Nanobody variants against a YCII-related domain-containing protein

Target, a YCII-related domain-containing protein from Pseudomonadota: MFVVLLTYTKPMDAVEAVRGIHREFLDRLYQQDILLASGPQIPKTGGVLIARGGRSKDELMDILREDPFYIQDMATYNIIEFDPVKHHAAIKDLL

Starting nanobody: QVQLQESGGGLVQAGDSLRLSCTTSGSTSNILAMGWFRQAPGEEREFGASIDYKGIKDYADSVKGRFTISRDNAKNTVYLQMNSLKAEDTAVYYCAAVLTSRSRPSDFDLYWGQGTQVTVSS

Co-folded model of the target and the binder:
Amino acid sequence: MFVVLLTYTKPMDAVEAVRGIHREFLDRLYQQDILLASGPQIPKTGGVLIARGGRSKDELMDILREDPFYIQDMATYNIIEFDPVKHHAAIKDLL
Amino acid sequence: QVQLQESGGGLVQAGDSLRLSCTTSGSTSNILAMGWFRQAPGEEREFGASIDYKGIKDYADSVKGRFTISRDNAKNTVYLQMNSLKAEDTAVYYCAAVLTSRSRPSDFDLYWGQGTQVTVSS
């Protein structure tokens, strides 16, 4: 599984003005069963994506390079791959 | 080098409609998105609505269903149609433009208009 940490590199007002194209991109990733959850950090210094396993880190980064936030340099991306050796039974088939 | 000019603000009664306009001039070829923000007295400026270069629209929850953002590229103008206005919508409304960051991401790609006052009496 992956945790992707986004850190905004632009003022929050700019991020909000273009958030729609980022959310549309994420919707496509949900439809492809790549993402499990996403949302803003608290406090809103960036975002978090939770991605399923089954791809390499490099393959996931190639997908994320198509994010308008990546293309427009609105955020930096840090991909953390981990082995979910313990997990809630409800998400067993989503790993 | 983009300039933004708002118009269409004024005093209206609750339930009325109002249409704001924002006309852009200068270097407009690299505008990524345009939007409307608002600031009530003593509050922080808050997001209202945006439209990007693909025409994708986004709205704050507080205005969704009542406000509509649109664009006329021939006139270099973005509109905010505000329906079913409430006293809570009273604010200075600012047009904003986000330009693509090509060379210096630390050098602000966000431009603001002067603002237009919208006052909704109950």
């Amino acid at each position: 599984m992956f945790v992707v940490l986004l850190t905004y590199t632009k003022p929050m007002d700019a991020v909000e003005a273009v958030r729609g194209i980022h959310r549309e991109f994420l919707d496509r990733l949900y439809q492809q069963d790549i993402l499990l959850a996403s949302g803003p950090q608290i406090p809103k210094t960036g975002g978090v994506l939770i991605a399923r396993g089954g791809r390499s880190k490099d393959e996931l980064m190639d997908i994320l390079r198509e994010d308008p936030f990546y293309i427009q340099d609105m955020a930096t991306y840090n991909i953390i791959e981990f082995d979910p050796v313990k997990h809630h039974a409800a998400i067993k088939d989503l790993l | 080098q983009v300039q933004l000019q708002e118009s269409g603000g004024g005093l209206v009664q609750a339930g009325d409609s109002l249409r704001l306009s924002c006309t852009t001039s200068g270097s407009t070829s690299n505008i990524l998105a345009m939007g409307w923000f608002r600031q009530a007295p003593g509050e922080e400026r808050e997001f209202g609505a945006s439209i990007d270069y693909k025409g994708i629209k986004d709205y704050a929850d507080s205005v969704k269903g009542r406000f509509t953002i649109s664009r006329d590229n021939a006139k270099n103008t973005v509109y905010l149609q505000m329906n079913s206005l409430k006293a809570e919508d009273t604010a200075v409304y600012y047009c904003a433009a986000v330009l693509t960051s090509r060379s210096r991401p630390s050098d602000f790609d966000l431009y603001w208009g002067q603002g237009t006052q919208v006052t909704v009496s109950s």

The site was a mostly helical surface of the target, where hydrophobic Ala17, Val18 and Ile21 lay among charged Asp13, Glu16, Arg19, Arg23 and Glu24, with Gln72 alongside. The nanobody met it with its CDR loops and with framework residues Phe37, Phe47 and Trp112. Numbering is sequential along each chain, with no antibody scheme applied.

All structures and binding effects here were inferred by computation, not observed. Substitutions were always in the binder and were made on the best design so far, called the parent.

Variant 1. F108L and L110H changed CDR3, where Phe108 had grazed target Pro11 and Leu110 had packed against target Asp13. The binder was now predicted to bind much less readily, and the parent was kept. No reliable pose emerged. A polar ring may have been a poor replacement for the leucine, though the two effects could not be separated.

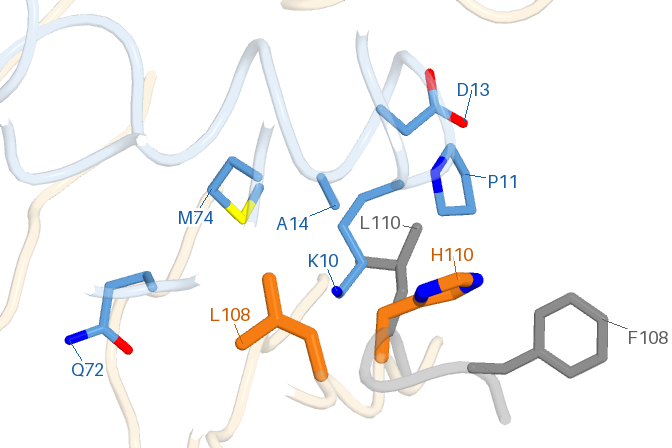
F108L and L110H superimposed on the parent near target Pro11 and Asp13, with old side chains gray, new ones orange and target residues blue. Here and below, any dashes link polar atoms that lie close in one sampled model; the text follows the consensus of the predictions, so the two can differ.

Variant 2. L32F, I56M and L110Y altered all three CDRs. Leu32 had packed on target Val18 and Gln72, Ile56 on target Gly20, Ile21 and Glu24, and Leu110 on target Asp13. The modelled variant seemed a far weaker binder and was dropped. Its placement was uncertain, perhaps because two aromatic rings needed more room than the leucines had.

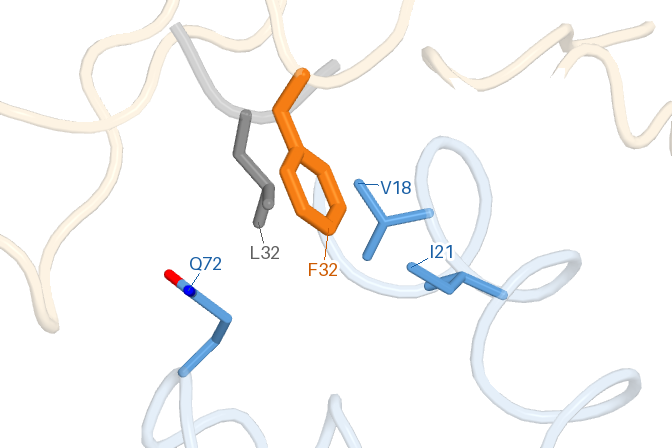
L32F with target Val18, Ile21 and Gln72.

Variant 3. L32I replaced the CDR1 leucine lying against target Val18 and Gln72, and Y53L replaced a CDR2 tyrosine that brushed target Ile21. The substitutions reduced predicted affinity and were not kept. The complex could not be modelled with confidence. Both new residues were hydrophobic, which suggested that shape also mattered at one position or both.

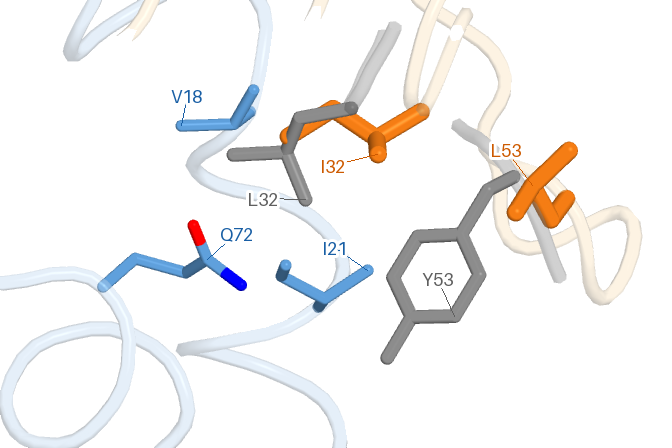
L32I and Y53L with target Val18, Ile21 and Gln72.

Variant 4. L32E and L110F replaced the leucines that met target Val18 and Gln72, and target Asp13, respectively. With these, the complex was expected to be much less stable, so the parent stood. No dependable pose was found. Burying a carboxylate against target Val18 would be costly, and the ring at 110 may also have fitted badly.

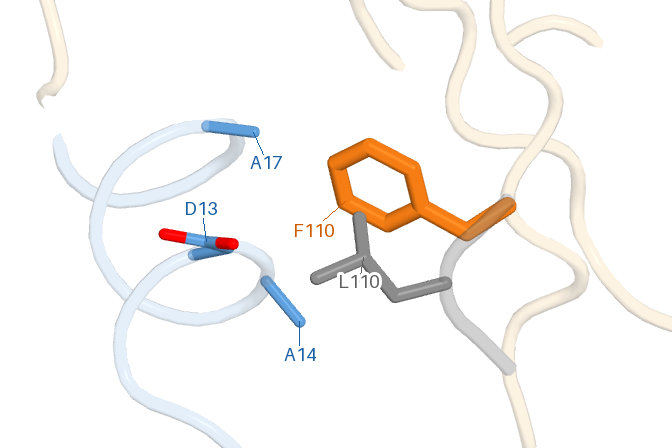
L110F with target Asp13, Ala14 and Ala17.

Variant 5. I56R and L110R put arginines where Ile56 had touched target Gly20, Ile21 and Glu24, and Leu110 target Asp13. The pair was computed to be strongly unfavorable and was discarded. The binding mode was unresolved. Although each arginine had an acidic neighbor available, possible salt bridges apparently did not make up for lost hydrophobic packing.

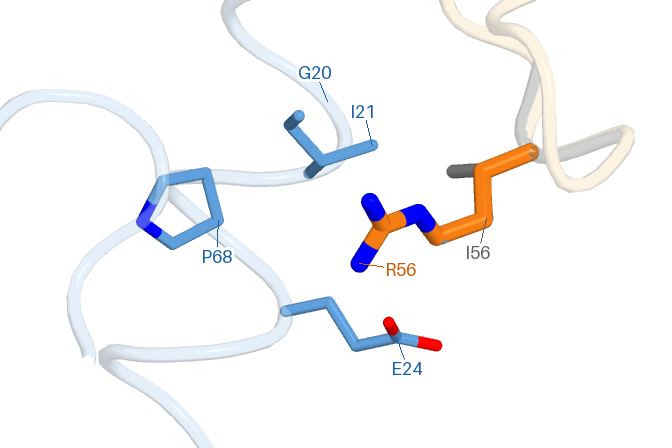
I56R superimposed on the parent, with target Gly20, Ile21 and Glu24.

Variant 6. S50G and D58H changed CDR2. Ser50 had packed on target Ala17 and hydrogen-bonded to its backbone, while Asp58 had formed salt bridges with target Arg19 and Arg23. The binder was predicted to bind far less readily, and the parent remained. No convincing pose formed. Glycine lacked the hydroxyl and histidine the negative charge, so either loss could have contributed.

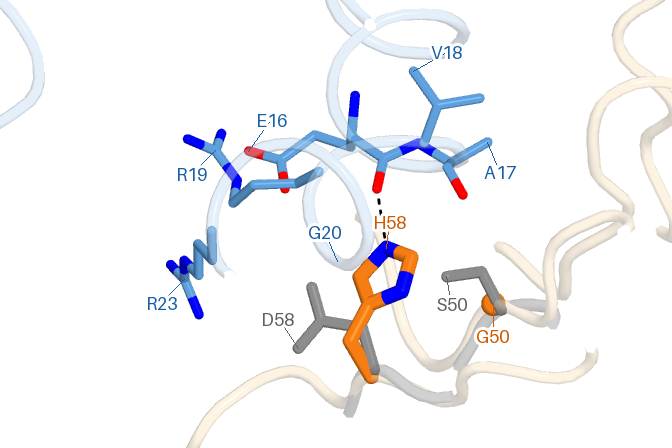
D58H and S50G with target Ala17, Arg19 and Arg23.

Variant 7. I56E, D58S and S101G were combined. Ile56 had rested on target Gly20, Ile21 and Glu24, Asp58 had paired with target Arg19 and Arg23, and CDR3 Ser101 had skimmed target Lys10 and Gln72. In the model this was a much weaker binder, and it was set aside. Its position was ill defined. The substitutions plausibly took an acid away from the arginines and put one where target Glu24 would repel it.

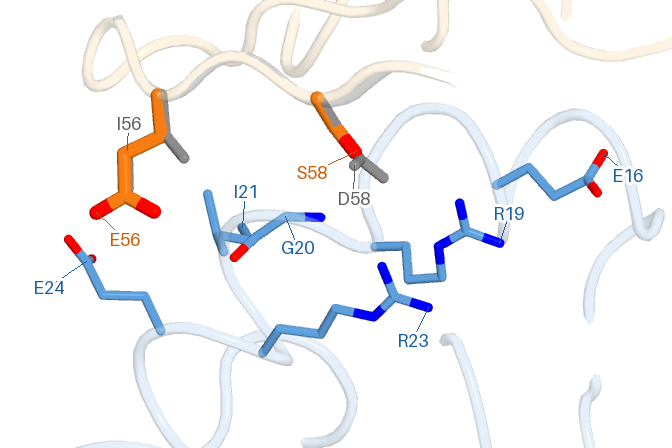
D58S and I56E superimposed on the parent, with target Arg19, Ile21, Arg23 and Glu24.

Variant 8. A33S changed a CDR1 alanine in light contact with target Ala17 and Val18, and L110K changed the leucine on target Asp13. Predicted affinity fell sharply, and neither was kept. No pose could be trusted. The hydroxyl may have been unsuited to its nonpolar neighbors, and again a positive charge at 110 brought no evident benefit.

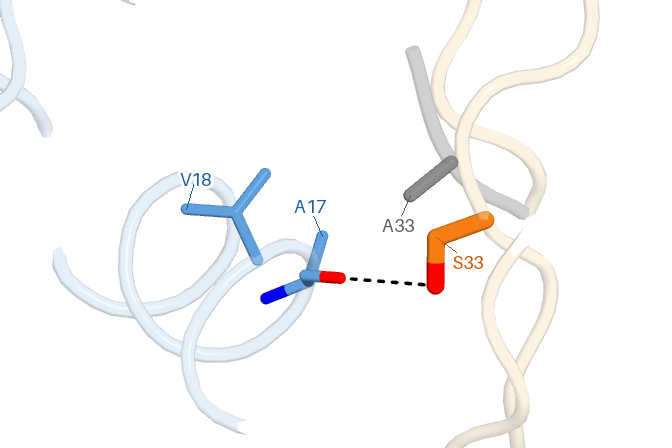
A33S with target Ala17 and Val18.

Variant 9. S101G removed the side chain that skimmed target Lys10 and Gln72, and L110M replaced the leucine on target Asp13. The complex was expected to be about as stable as before, and the parent was retained. Gly101 made no steady contact, while Met110 packed on target Asp13 and Ala14. Being flexible, uncharged and close to leucine in size, methionine could probably fill the same space.

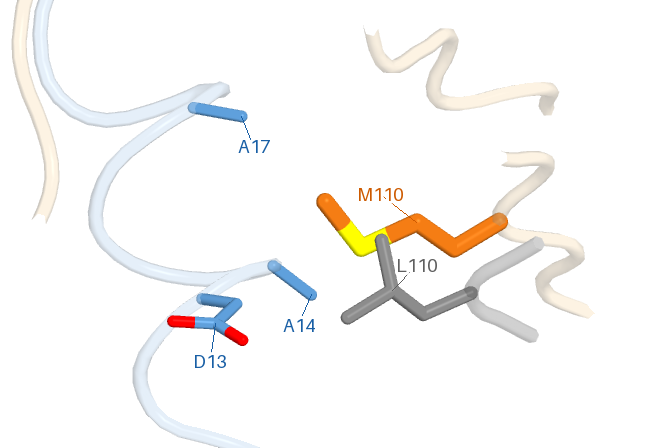
L110M with target Asp13, Ala14 and Ala17.

Variant 10. S50Y replaced the serine bonded to the backbone of target Ala17. In CDR3, V98A and T100F replaced residues that had lightly touched target Ala14 and Ala17, and target Gln72, respectively. The set was computed to be highly unfavorable and was dropped. The model gave no secure placement. Two large rings in place of small side chains may have crowded the interface.

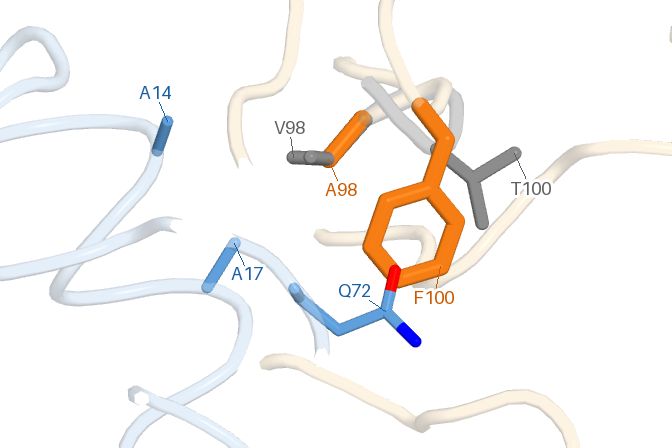
T100F and V98A superimposed on the parent, with target Ala14, Ala17 and Gln72.

Variant 11. L32Q and L110Y replaced the leucine on target Val18 and Gln72 and the one on target Asp13. The binder was predicted to engage the target much less readily, leaving the parent in place. The pose was again unreliable. Glutamine was a likely mismatch for target Val18, but Tyr110 had also been in variant 2, so the cause remained ambiguous.

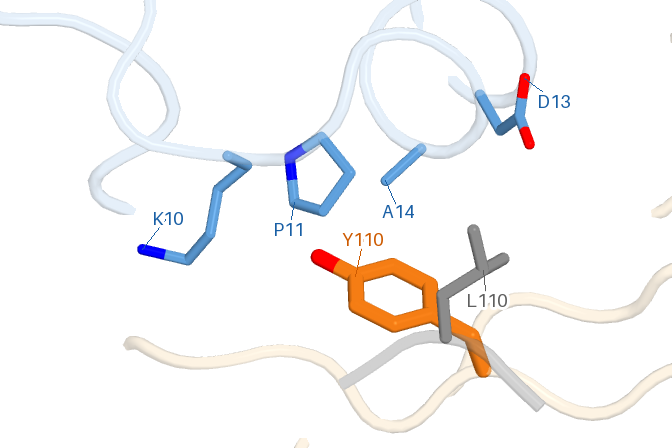
L110Y with target Lys10, Pro11, Asp13 and Ala14.

Variant 12. G55D in CDR2 and L99V in CDR3 changed residues without steady target contacts, and L110I changed the leucine on target Asp13. The modelled variant appeared to be a weaker binder and was not carried forward. No clear pose emerged. Branching next to the backbone may have spoiled the fit at 110, although changes in loop shape were also possible.

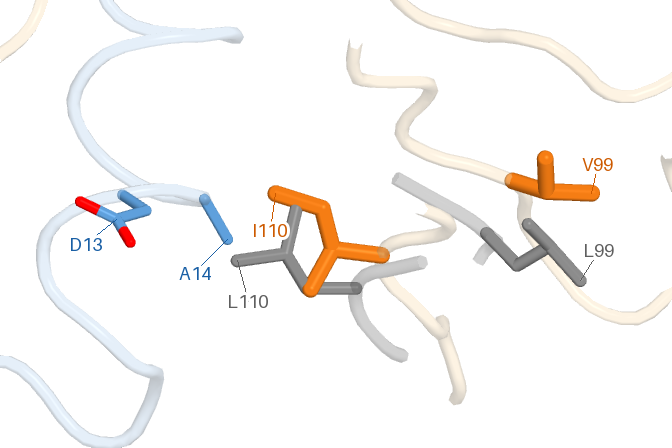
L110I and L99V with target Asp13 and Ala14.

Variant 13. D52N and I56L were conservative substitutions in CDR2, where Asp52 had packed on target Ile21, and Ile56 on target Gly20, Ile21 and Glu24. They lowered predicted affinity, and the parent was kept. The complex was too uncertain to yield contacts. The packing around target Ile21 may have depended on the exact shape of Ile56, but this was not isolated.

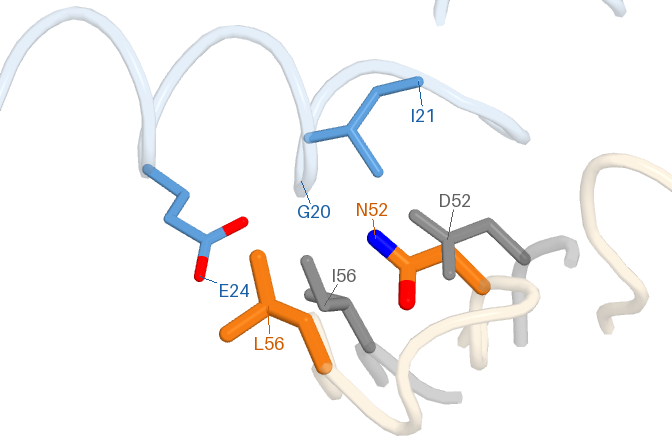
I56L and D52N with target Gly20, Ile21 and Glu24.

Variant 14. A33L, R102K and F108V were made together. Ala33 had only grazed target Ala17 and Val18, and Phe108 target Pro11, while CDR3 Arg102 had no steady contact. The complex was expected to be more stable, and this variant became the parent. Leu33 packed on target Ala17 and Val18, Val108 packed on target Gln72 and Met74, and Lys102 stayed free. Leu32 gained target Ile21, whereas Ser50 lost its hydrogen bond and packing with target Ala17, and Ile56 lost target Gly20. Fuller hydrophobic packing probably outweighed those losses.

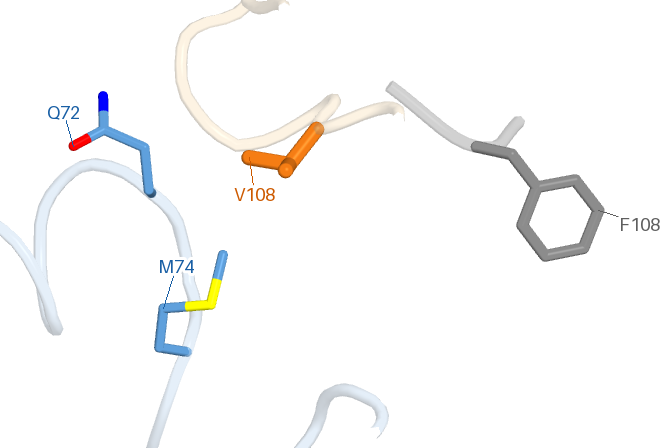
F108V with target Gln72 and Met74, the two binders superimposed.

Variant 15. G55D changed the CDR2 glycine, still without steady contact, and S106Q changed a CDR3 serine that packed on target Asp73 in this parent. The pair was computed to be favorable and was carried forward. Neither new residue touched the target steadily, so the contacts did not explain the gain. Asp55 had also been in variant 12, with different companions and a different parent.

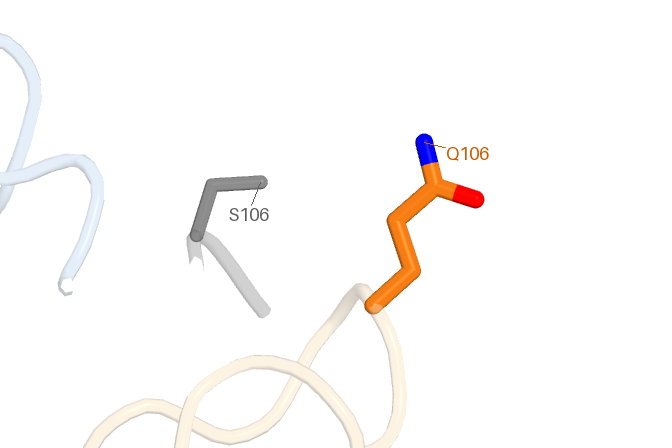
S106Q with the two binders superimposed and no target residue close enough to draw.

Variant 16. L33I changed the leucine on target Ala17 and Val18, and L110A shortened the leucine that now lay on target Asp13 and Ala14. The binder was predicted to bind far less readily, and both were rejected. No reliable pose remained. Alanine probably left a gap at 110, and isoleucine may not have reproduced the reach of Leu33.

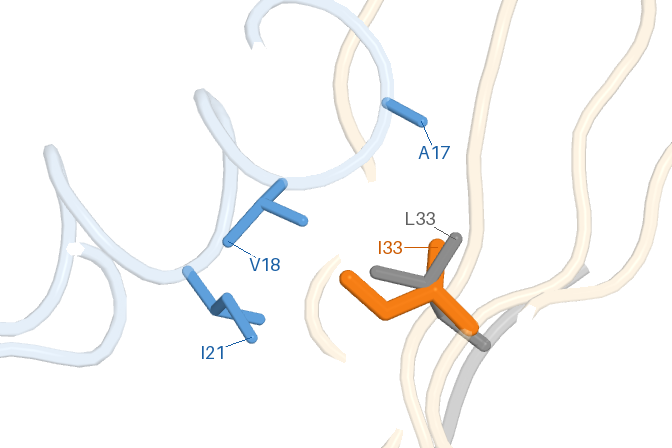
L33I superimposed on the parent, with target Ala17, Val18 and Ile21.

Variant 17. L33A restored the original alanine in place of the leucine on target Ala17 and Val18, and S101G changed a serine that by now had no steady contact. The modelled variant seemed a much weaker binder and was dropped. Ala33 made only glancing contact with those two residues, and Gly101 made no steady contact. Ser50 regained its bond and packing with target Ala17, and Leu32 packed on target Val18, but Asp58 lost its packing on target Gly20. Since S101G had been tolerated in variant 9, losing Leu33 was the likelier cause.

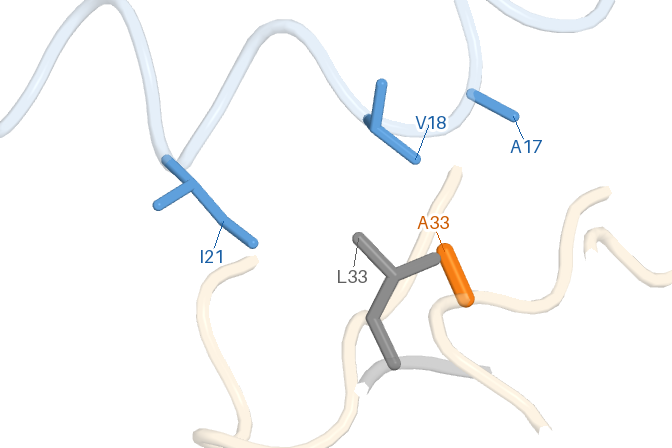
L33A with target Ala17, Val18 and Ile21.

Variant 18. D52A and K54R changed CDR2, where Asp52 had packed on target Ile21 and Lys54 had no steady contact. The substitutions enhanced predicted affinity and were kept. Arg54 formed a salt bridge with target Glu24, though it also came near the like-charged target Arg28. Ala52 only brushed target Ile21, and Tyr53 now packed against it. The salt bridge and the repacking could each have contributed.

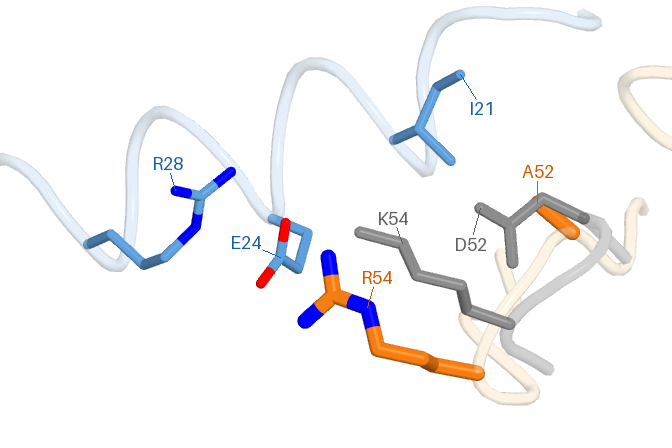
K54R and D52A with target Ile21, Glu24 and Arg28.

Variant 18 was the best design overall. It carried A33L, D52A, K54R, G55D, R102K, S106Q and F108V, had a confidently modelled interface, and was predicted to bind far better than the starting nanobody.

Final nanobody: QVQLQESGGGLVQAGDSLRLSCTTSGSTSNILLMGWFRQAPGEEREFGASIAYRDIKDYADSVKGRFTISRDNAKNTVYLQMNSLKAEDTAVYYCAAVLTSKSRPQDVDLYWGQGTQVTVSS

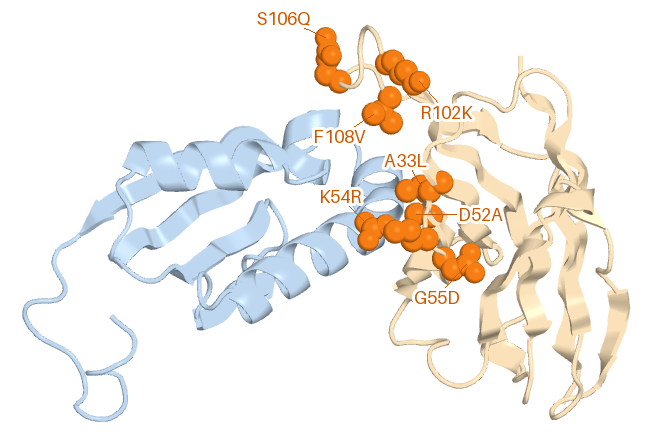
The final complex, with the target pale blue, the binder pale orange and side chains that differ from the start as orange spheres.

The predictions favored hydrophobic cover over the middle of the site. Binder Leu33, the best-supported gain, packed on target Ala17 and Val18, while Leu32, Tyr53 and Ile56 gathered around target Ile21. In CDR3, Val108 lay on target Gln72 and Met74, and Pro105 packed on target Ile71 and made a backbone hydrogen bond to target Gln72. Position 110, against target Asp13 and Ala14, suited leucine or methionine. Framework Phe37, Phe47 and Trp112 covered target Asp13, Glu16 and Ala17 between them.

Around this packing, the models favored complementary charges: binder Asp58 with target Arg19 and Arg23, Arg54 with target Glu24, and framework Arg45 with target Asp13. The backbone of binder Tyr59 also hydrogen-bonded to target Arg19.

The predictions argued against replacing binder Leu32, Ile56 or Asp58, shrinking Leu33, or putting aromatic, charged, very small or beta-branched side chains at 110. Even swaps between leucine and isoleucine appeared only in variants predicted to be weaker. Because every variant combined substitutions, these preferences were inferences from the overall pattern.